# Design review: a minibinder for a Nonomuraea DUF1795 protein

Target, a DUF1795 domain-containing protein from Nonomuraea: MTVTVPWPNEASPGLRPFQISVPGGWTAIEPPGALIAFLGPERAGFRPNVVVFGERLPEDLPLGDVAEQVLLDLGADSILRPVAPDDPVAIREATVTVEGRGCRHLVLVAGQPDLSAGGLRTVHILLGTQLAGAPDVLPDIFSSFSCE

Starting binder, 65 residues: MSEGFSKIEILMIEIEVEKVKLVLLFLRLELTDGHSPEIKREIKKVERELEELEEELEEERRRER

This is the structural model for those sequences.
Amino acid sequence: MTVTVPWPNEASPGLRPFQISVPGGWTAIEPPGALIAFLGPERAGFRPNVVVFGERLPEDLPLGDVAEQVLLDLGADSILRPVAPDDPVAIREATVTVEGRGCRHLVLVAGQPDLSAGGLRTVHILLGTQLAGAPDVLPDIFSSFSCE
Amino acid sequence: MSEGFSKIEILMIEIEVEKVKLVLLFLRLELTDGHSPEIKREIKKVERELEELEEELEEERRRER
């Protein structure tokens, strides 16, 4: 006897669809382990980029901790925190020096209820990177993120 | 579209992705007070994958010097 099992389902609810707007001339790729990445045109030897991650994570994992730990592990020198609350969205910004060049990271972590029972939630992570002196393109991209 | 980018550019994104995966695993392990053999095994797998990517990046940088 066999059974037909749909996916997503309560055991594996998948991730929610989302939308994001990027400037013209940006190219989408799908790196293994991420949902999608967007790379901008090269300027001054660097392509600004936004990488989107998605995971089902325990709902008691604070979104701000996720955002800050991502930046720390990427080598952040300092982290700027907005005044706004961290739920349902946490935002953090950091700078790092890479091979003598200043880079800026912007992270957004958004949580939505999971379809499954059992204390998980869907979390999207947007990680943006650009040169510190470059025109600031990341906030408009990040503000365009929406999830159903 | 990956064909339009250098191998170094792609490797840097892939390394970034693996670092984020590792962060999420460490945070999940911390919630269990370090008591999840399953999460520990996944961490070691990701650490090995990250090491391989970093070695590949270093090799690619040597080729372009």

The binder's first helix lies across a largely nonpolar site made of the target's strands (Val51, Phe53, Leu57), a helix (Val66 to Leu74) and a loop (Pro31 to Ala34). The target's Glu42, Arg47, Glu55 and Glu99 add charge. All structures and binding changes here are computed, not measured. Mutations always refer to the binder.

## 1. E9W and L24R

If E9W with L24R is tested, it should come out far behind the starting design. On the first helix, Glu9 forms a salt bridge with the target's Arg47, and Leu24 rests against its Glu55 and Ile125. The variant has no reliable pose. Losing the bridge or crowding a charge against nonpolar surface could each be responsible.

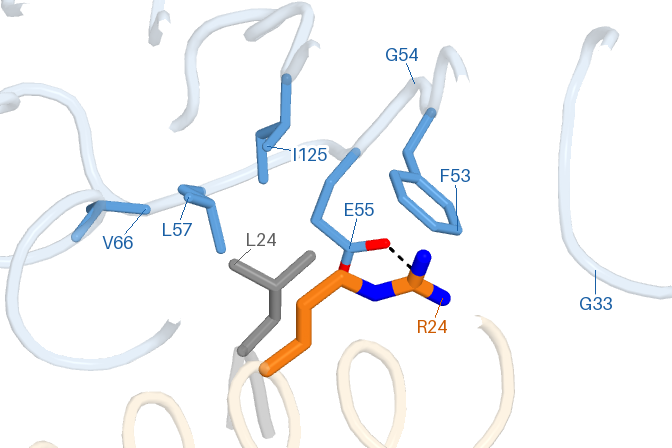
L24R near the target's Glu55, Leu57 and Ile125, with the old side chain gray, the new one orange and target residues blue. Here and below, any dashes link polar atoms that lie close in one sampled model; only those that persist from model to model count as bonds in the text.

## 2. S2P and L27F

The variant with S2P and L27F is predicted to be the stronger binder. In the N-terminal loop, Ser2 has no steady contact, while proline reaches the target's Thr27 and Ile29. On the first helix, Phe27 keeps leucine's partners, the target's Leu61, Val66 and Gln69. The binder's Arg28 also settles against the target's Glu55. Either mutation may add buried surface, and both carry forward.

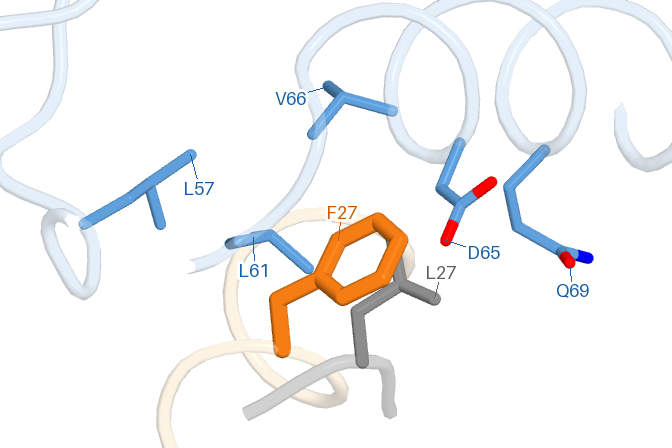
L27F beside the target's Leu61, Val66 and Gln69.

## 3. E16S and R61N

E16S with R61N likely makes a looser binder than the best design so far. Glu16, midway along the first helix, lies against the target's Leu74 and Leu127, which the shorter serine hardly reaches. On the second helix, Asn61 replaces arginine's salt bridge to the target's Glu99 with a hydrogen bond. Either loss could matter.

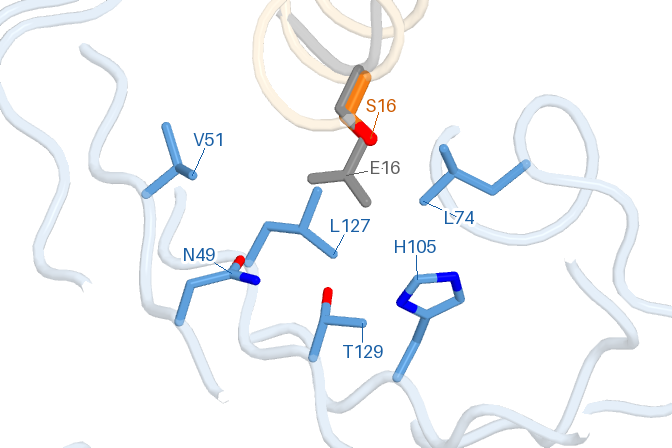
E16S near the target's Leu74 and Leu127.

## 4. P2Y and I10S

The P2Y and I10S pair is predicted to hurt binding badly. Tyr2 shifts the loop's contacts from the target's Thr27 and Ile29 to Ile29 and Pro31. Ser10 gives up isoleucine's faint touch on that same Ile29, and serine generally supports a helix poorly. Farther away, the binder's Leu24 loses the target's Leu57, and Arg28 loses its salt bridge to the target's Glu55, suggesting that the helix sits less well.

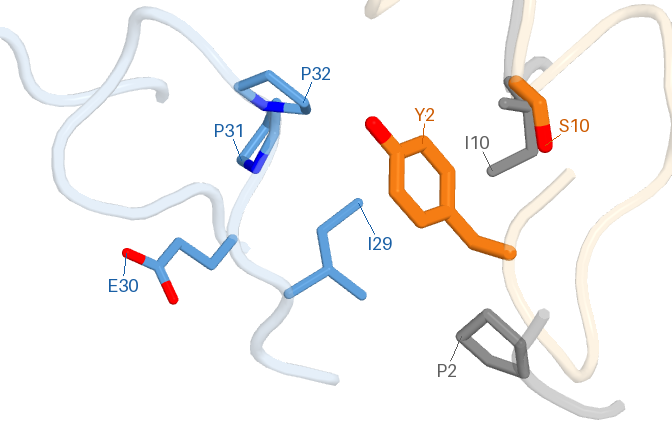
P2Y and I10S near the target's Ile29 and Pro31, with the old binder overlaid on the new pose.

## 5. R61K

If tested, R61K should come out about level with the best design so far. Lysine keeps the salt bridge to the target's Glu99, so either positive side chain seems to serve. The binder's Glu58 comes near that same acid, and Arg28 loses some contact with the target's Glu55. Arg61 stays.

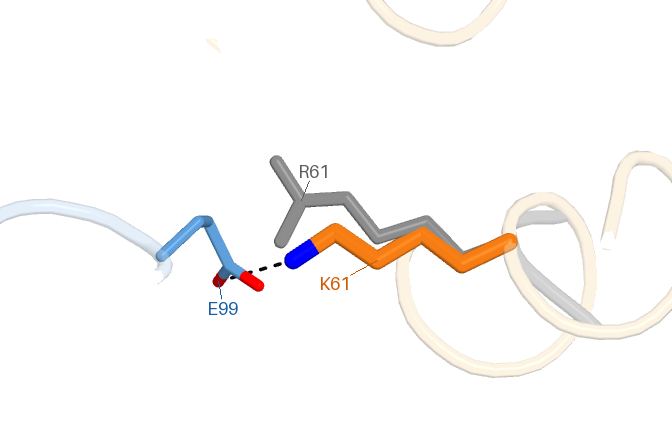
R61K beside the target's Glu99.

## 6. E16I and R61K

Built from the best design so far, the E16I and R61K variant is computed to be much the weaker binder. The pose changes: position 16 leaves the target's Leu74 and Leu127 for Glu55, Leu57 and Ile125, and Lys61 has no steady partner. Since R61K alone is neutral, E16I is the likely cause. A branched, nonpolar side chain here may favor a different placement of the helix.

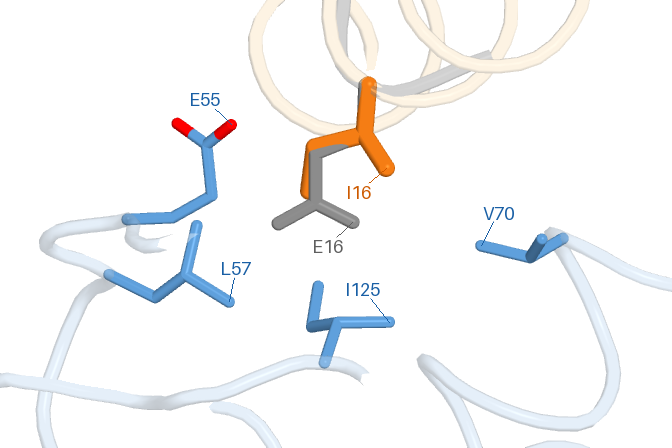
E16I near the target's Glu55, Leu57 and Ile125, with the old binder overlaid on the new pose.

## 7. E18R and R28F

E18R with R28F likely makes a far looser binder. Both lie on the first helix, where position 18 only grazes the target's Pro32, before and after. Phe28 gives up arginine's salt bridge with the target's Glu55 and merely brushes its Arg56 and Pro58. The lost bridge is a plausible cause, though the charge reversal at 18 may contribute.

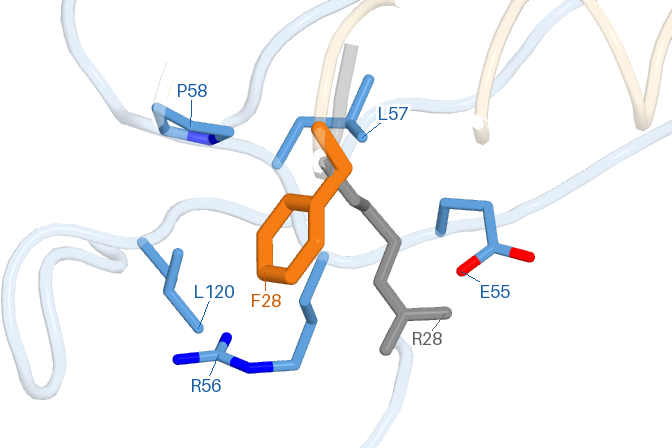
R28F near the target's Glu55, Arg56 and Pro58.

## 8. E14Y

The E14Y change is predicted to help binding. Glu14, on the first helix, has no steady partner, whereas tyrosine lies against the target's Pro31 and Pro32. Aromatic rings stack well on proline, which probably explains the gain. Tyr14 carries forward.

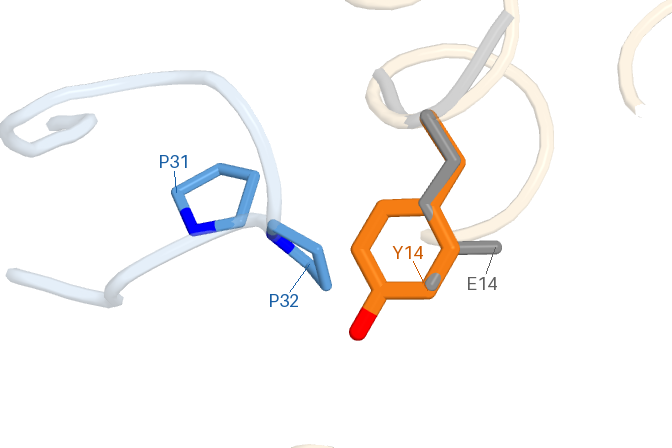
E14Y beside the target's Pro31 and Pro32.

## 9. F5H and F27L

In a test, F5H with F27L should fall far behind the best design so far. Phe5, in the N-terminal loop, covers the target's Thr27, Leu39 and Arg47, while Phe27 meets its Leu61, Val66 and Gln69. No dependable pose remains. The starting design docks with Leu27, which casts suspicion on placing polar histidine by the target's Leu39, but neither mutation is isolated.

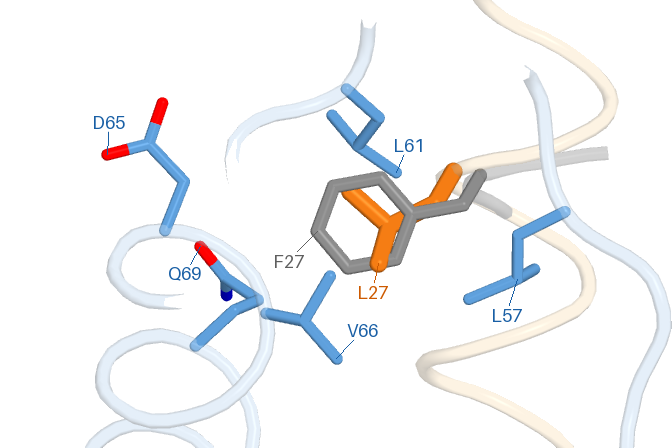
F27L near the target's Leu61, Val66 and Gln69.

## 10. L24Q

The L24Q variant is expected to be much weaker than the best design so far. Glutamine touches the same target residues as leucine, Glu55 and Leu57, while the binder's Glu16 loses the target's Leu74. The likely cost is burying a polar amide where a hydrocarbon fits.

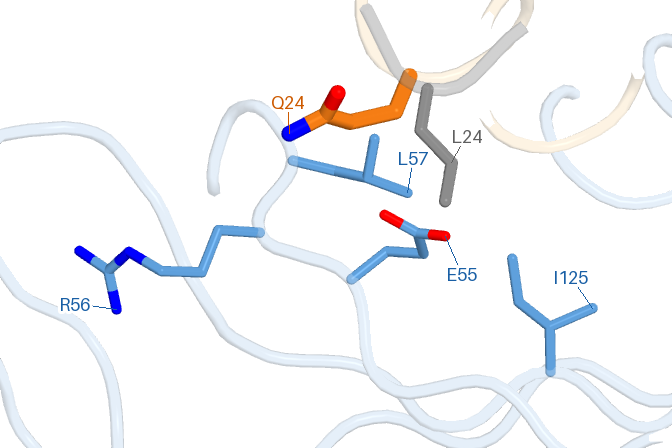
L24Q beside the target's Glu55 and Leu57.

## 11. V20L and L31M

V20L with L31M likely loosens binding. Both first-helix positions keep their target partners: Phe53 and Val70 for Leu20, Pro58 for Met31. The binder's Lys21 and Leu24 gain the target's Phe53, and Phe27 gains its Asp65, while the binder's Val17 loses the target's Pro31. These contacts do not explain the decline.

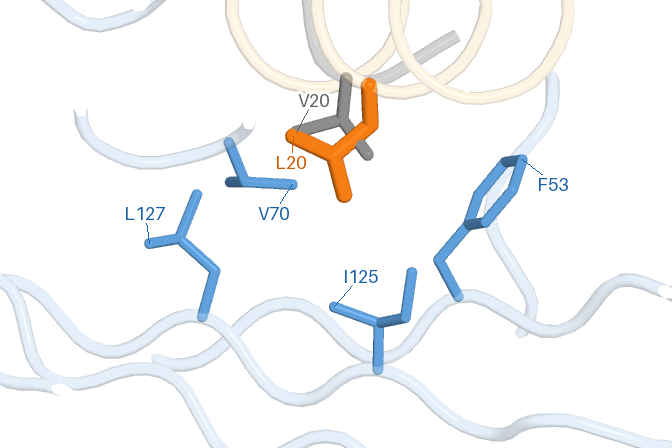
V20L beside the target's Phe53 and Val70.

## 12. E9Y and V23Y

The E9Y and V23Y pair is predicted to hurt binding severely. No reliable pose emerges. Tyr9 cannot form the salt bridge with the target's Arg47, and Tyr23 may be too bulky where valine, on the first helix, fits against the target's Gln69, Val70 and Asp73.

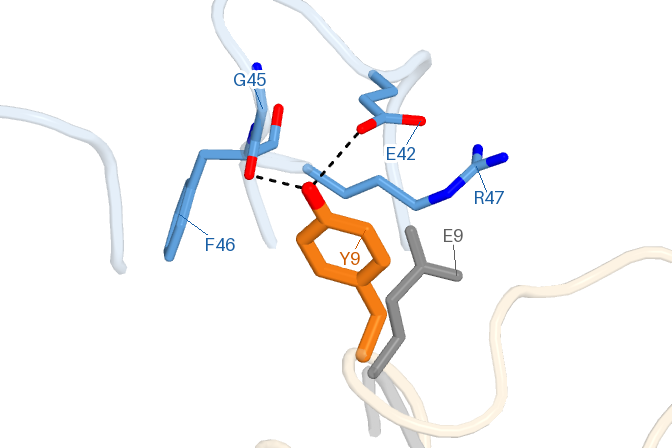
E9Y near the target's Glu42 and Arg47.

## 13. E9R and R61M

If tested, E9R with R61M should come out far behind the best design so far. Again the binder finds no dependable pose. Arg9 could in principle pair with the target's nearby Glu42, but it would repel the target's Arg47. Met61 also removes the salt bridge to the target's Glu99, so the blame cannot be divided.

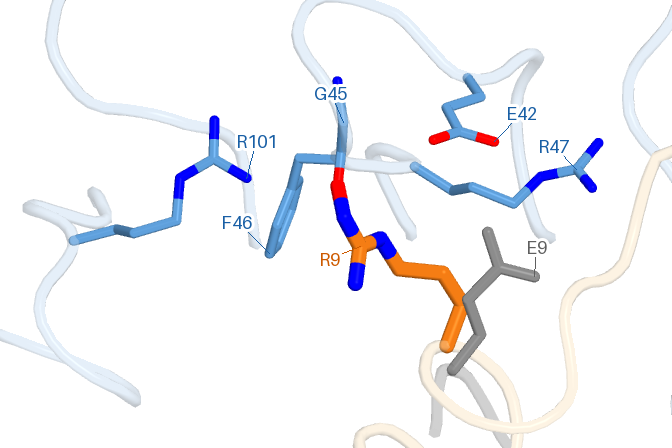
E9R near the target's Glu42 and Arg47.

## 14. F5V and L24I

The variant with F5V and L24I is predicted to be stronger than the best design so far. Val5 keeps the target's Leu39 but drops Thr27 and Arg47. Ile24 keeps the target's Glu55 and Leu57 and, unlike glutamine, stays nonpolar. The binder's Glu16 loses the target's Leu74, as in step 10, so that loss need not be harmful. The contacts leave the gain unexplained. Both mutations carry forward.

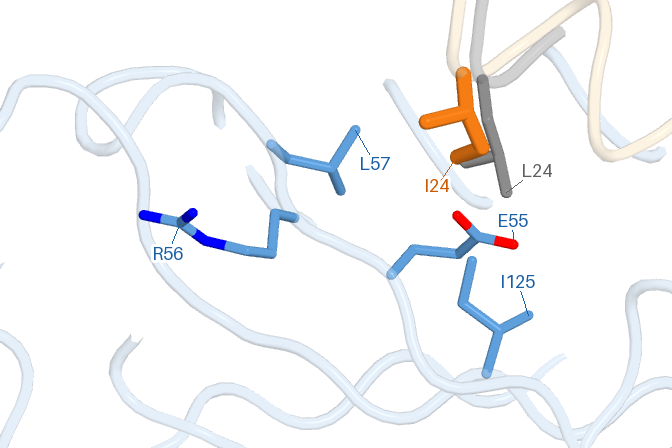
L24I beside the target's Glu55 and Leu57.

## 15. M12V and V17I

M12V with V17I likely makes a tighter binder. On the first helix, Met12 has no steady contact, while valine meets the target's Glu99. Ile17 keeps the target's Pro31, Gly33, Ala34 and Phe53 and adds Val51, perhaps filling that nonpolar patch better. The binder's Ile13 loses the target's Pro31 and Val51, Glu16 trades the target's Leu127 for Leu74, and Lys21 gains the target's Gly33. Both mutations carry forward, with the credit unresolved.

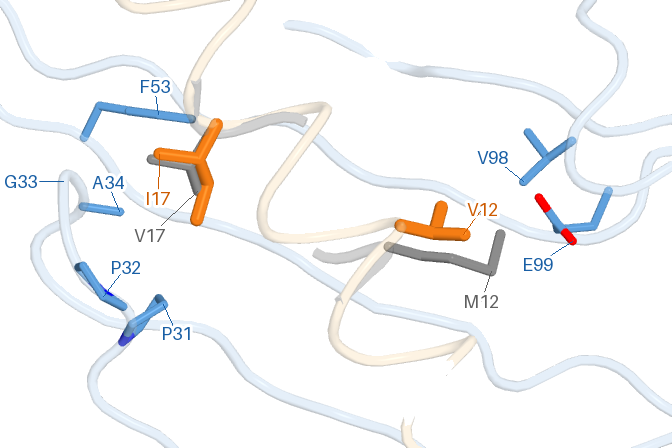
V17I and M12V near the target's Pro31, Phe53 and Glu99.

## 16. V23W and L31M

The V23W and L31M pair is predicted to hurt binding greatly. Trp23 keeps the target's Gln69 and Asp73 but trades Val70 for Val66, and Met31 loses the target's Pro58. The binder's Phe27 slides from the target's Val66 and Gln69 to Pro58, and Ile24 loses the target's Leu57. The large ring may displace this end of the helix, though methionine could contribute.

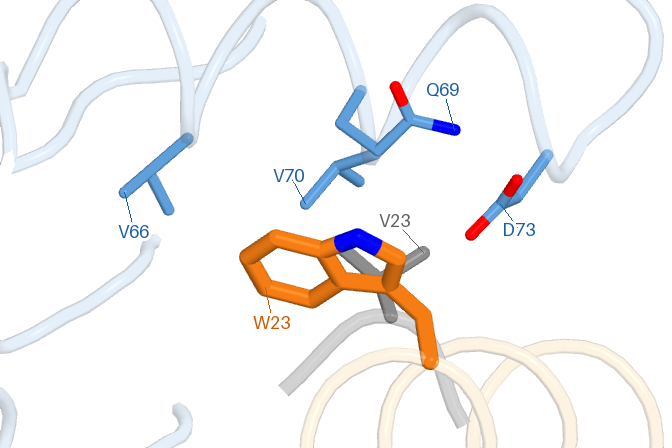
V23W beside the target's Val66, Gln69, Val70 and Asp73.

## The resulting design

The best design overall comes from step 15 and carries S2P, F5V, M12V, E14Y, V17I, L24I and L27F. It is predicted to bind far better than the start, with a confidently modelled interface.

Final sequence: MPEGVSKIEILVIYIEIEKVKLVILFFRLELTDGHSPEIKREIKKVERELEELEEELEEERRRER

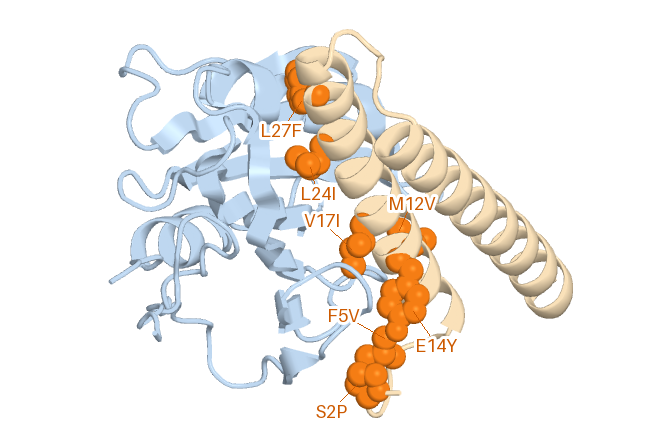
The final complex, with the target pale blue, the binder pale orange and side chains that differ from the start as orange spheres.

## What this target wants

The predictions favor a nonpolar stripe along the binder's first helix: Ile17 and Val20 over the target's Phe53, a compact Val23 against its helix, Ile24 by its Leu57, and Phe27 by its Leu61 and Val66. Single mutations give the firmest guidance: tyrosine at binder position 14 for the target's Pro31 and Pro32, a nonpolar side chain at 24, and either arginine or lysine at 61 for the target's Glu99.

Paired mutations suggest, less firmly, proline at binder position 2, a nonpolar residue at 5, and keeping Glu16, Arg28 and Leu31. They also favor keeping Glu9 opposite the target's Arg47, since every variant replacing it loses its pose. The predictions argue against polar or charged side chains at 24, large aromatics at 23, and removing the binder's salt bridges.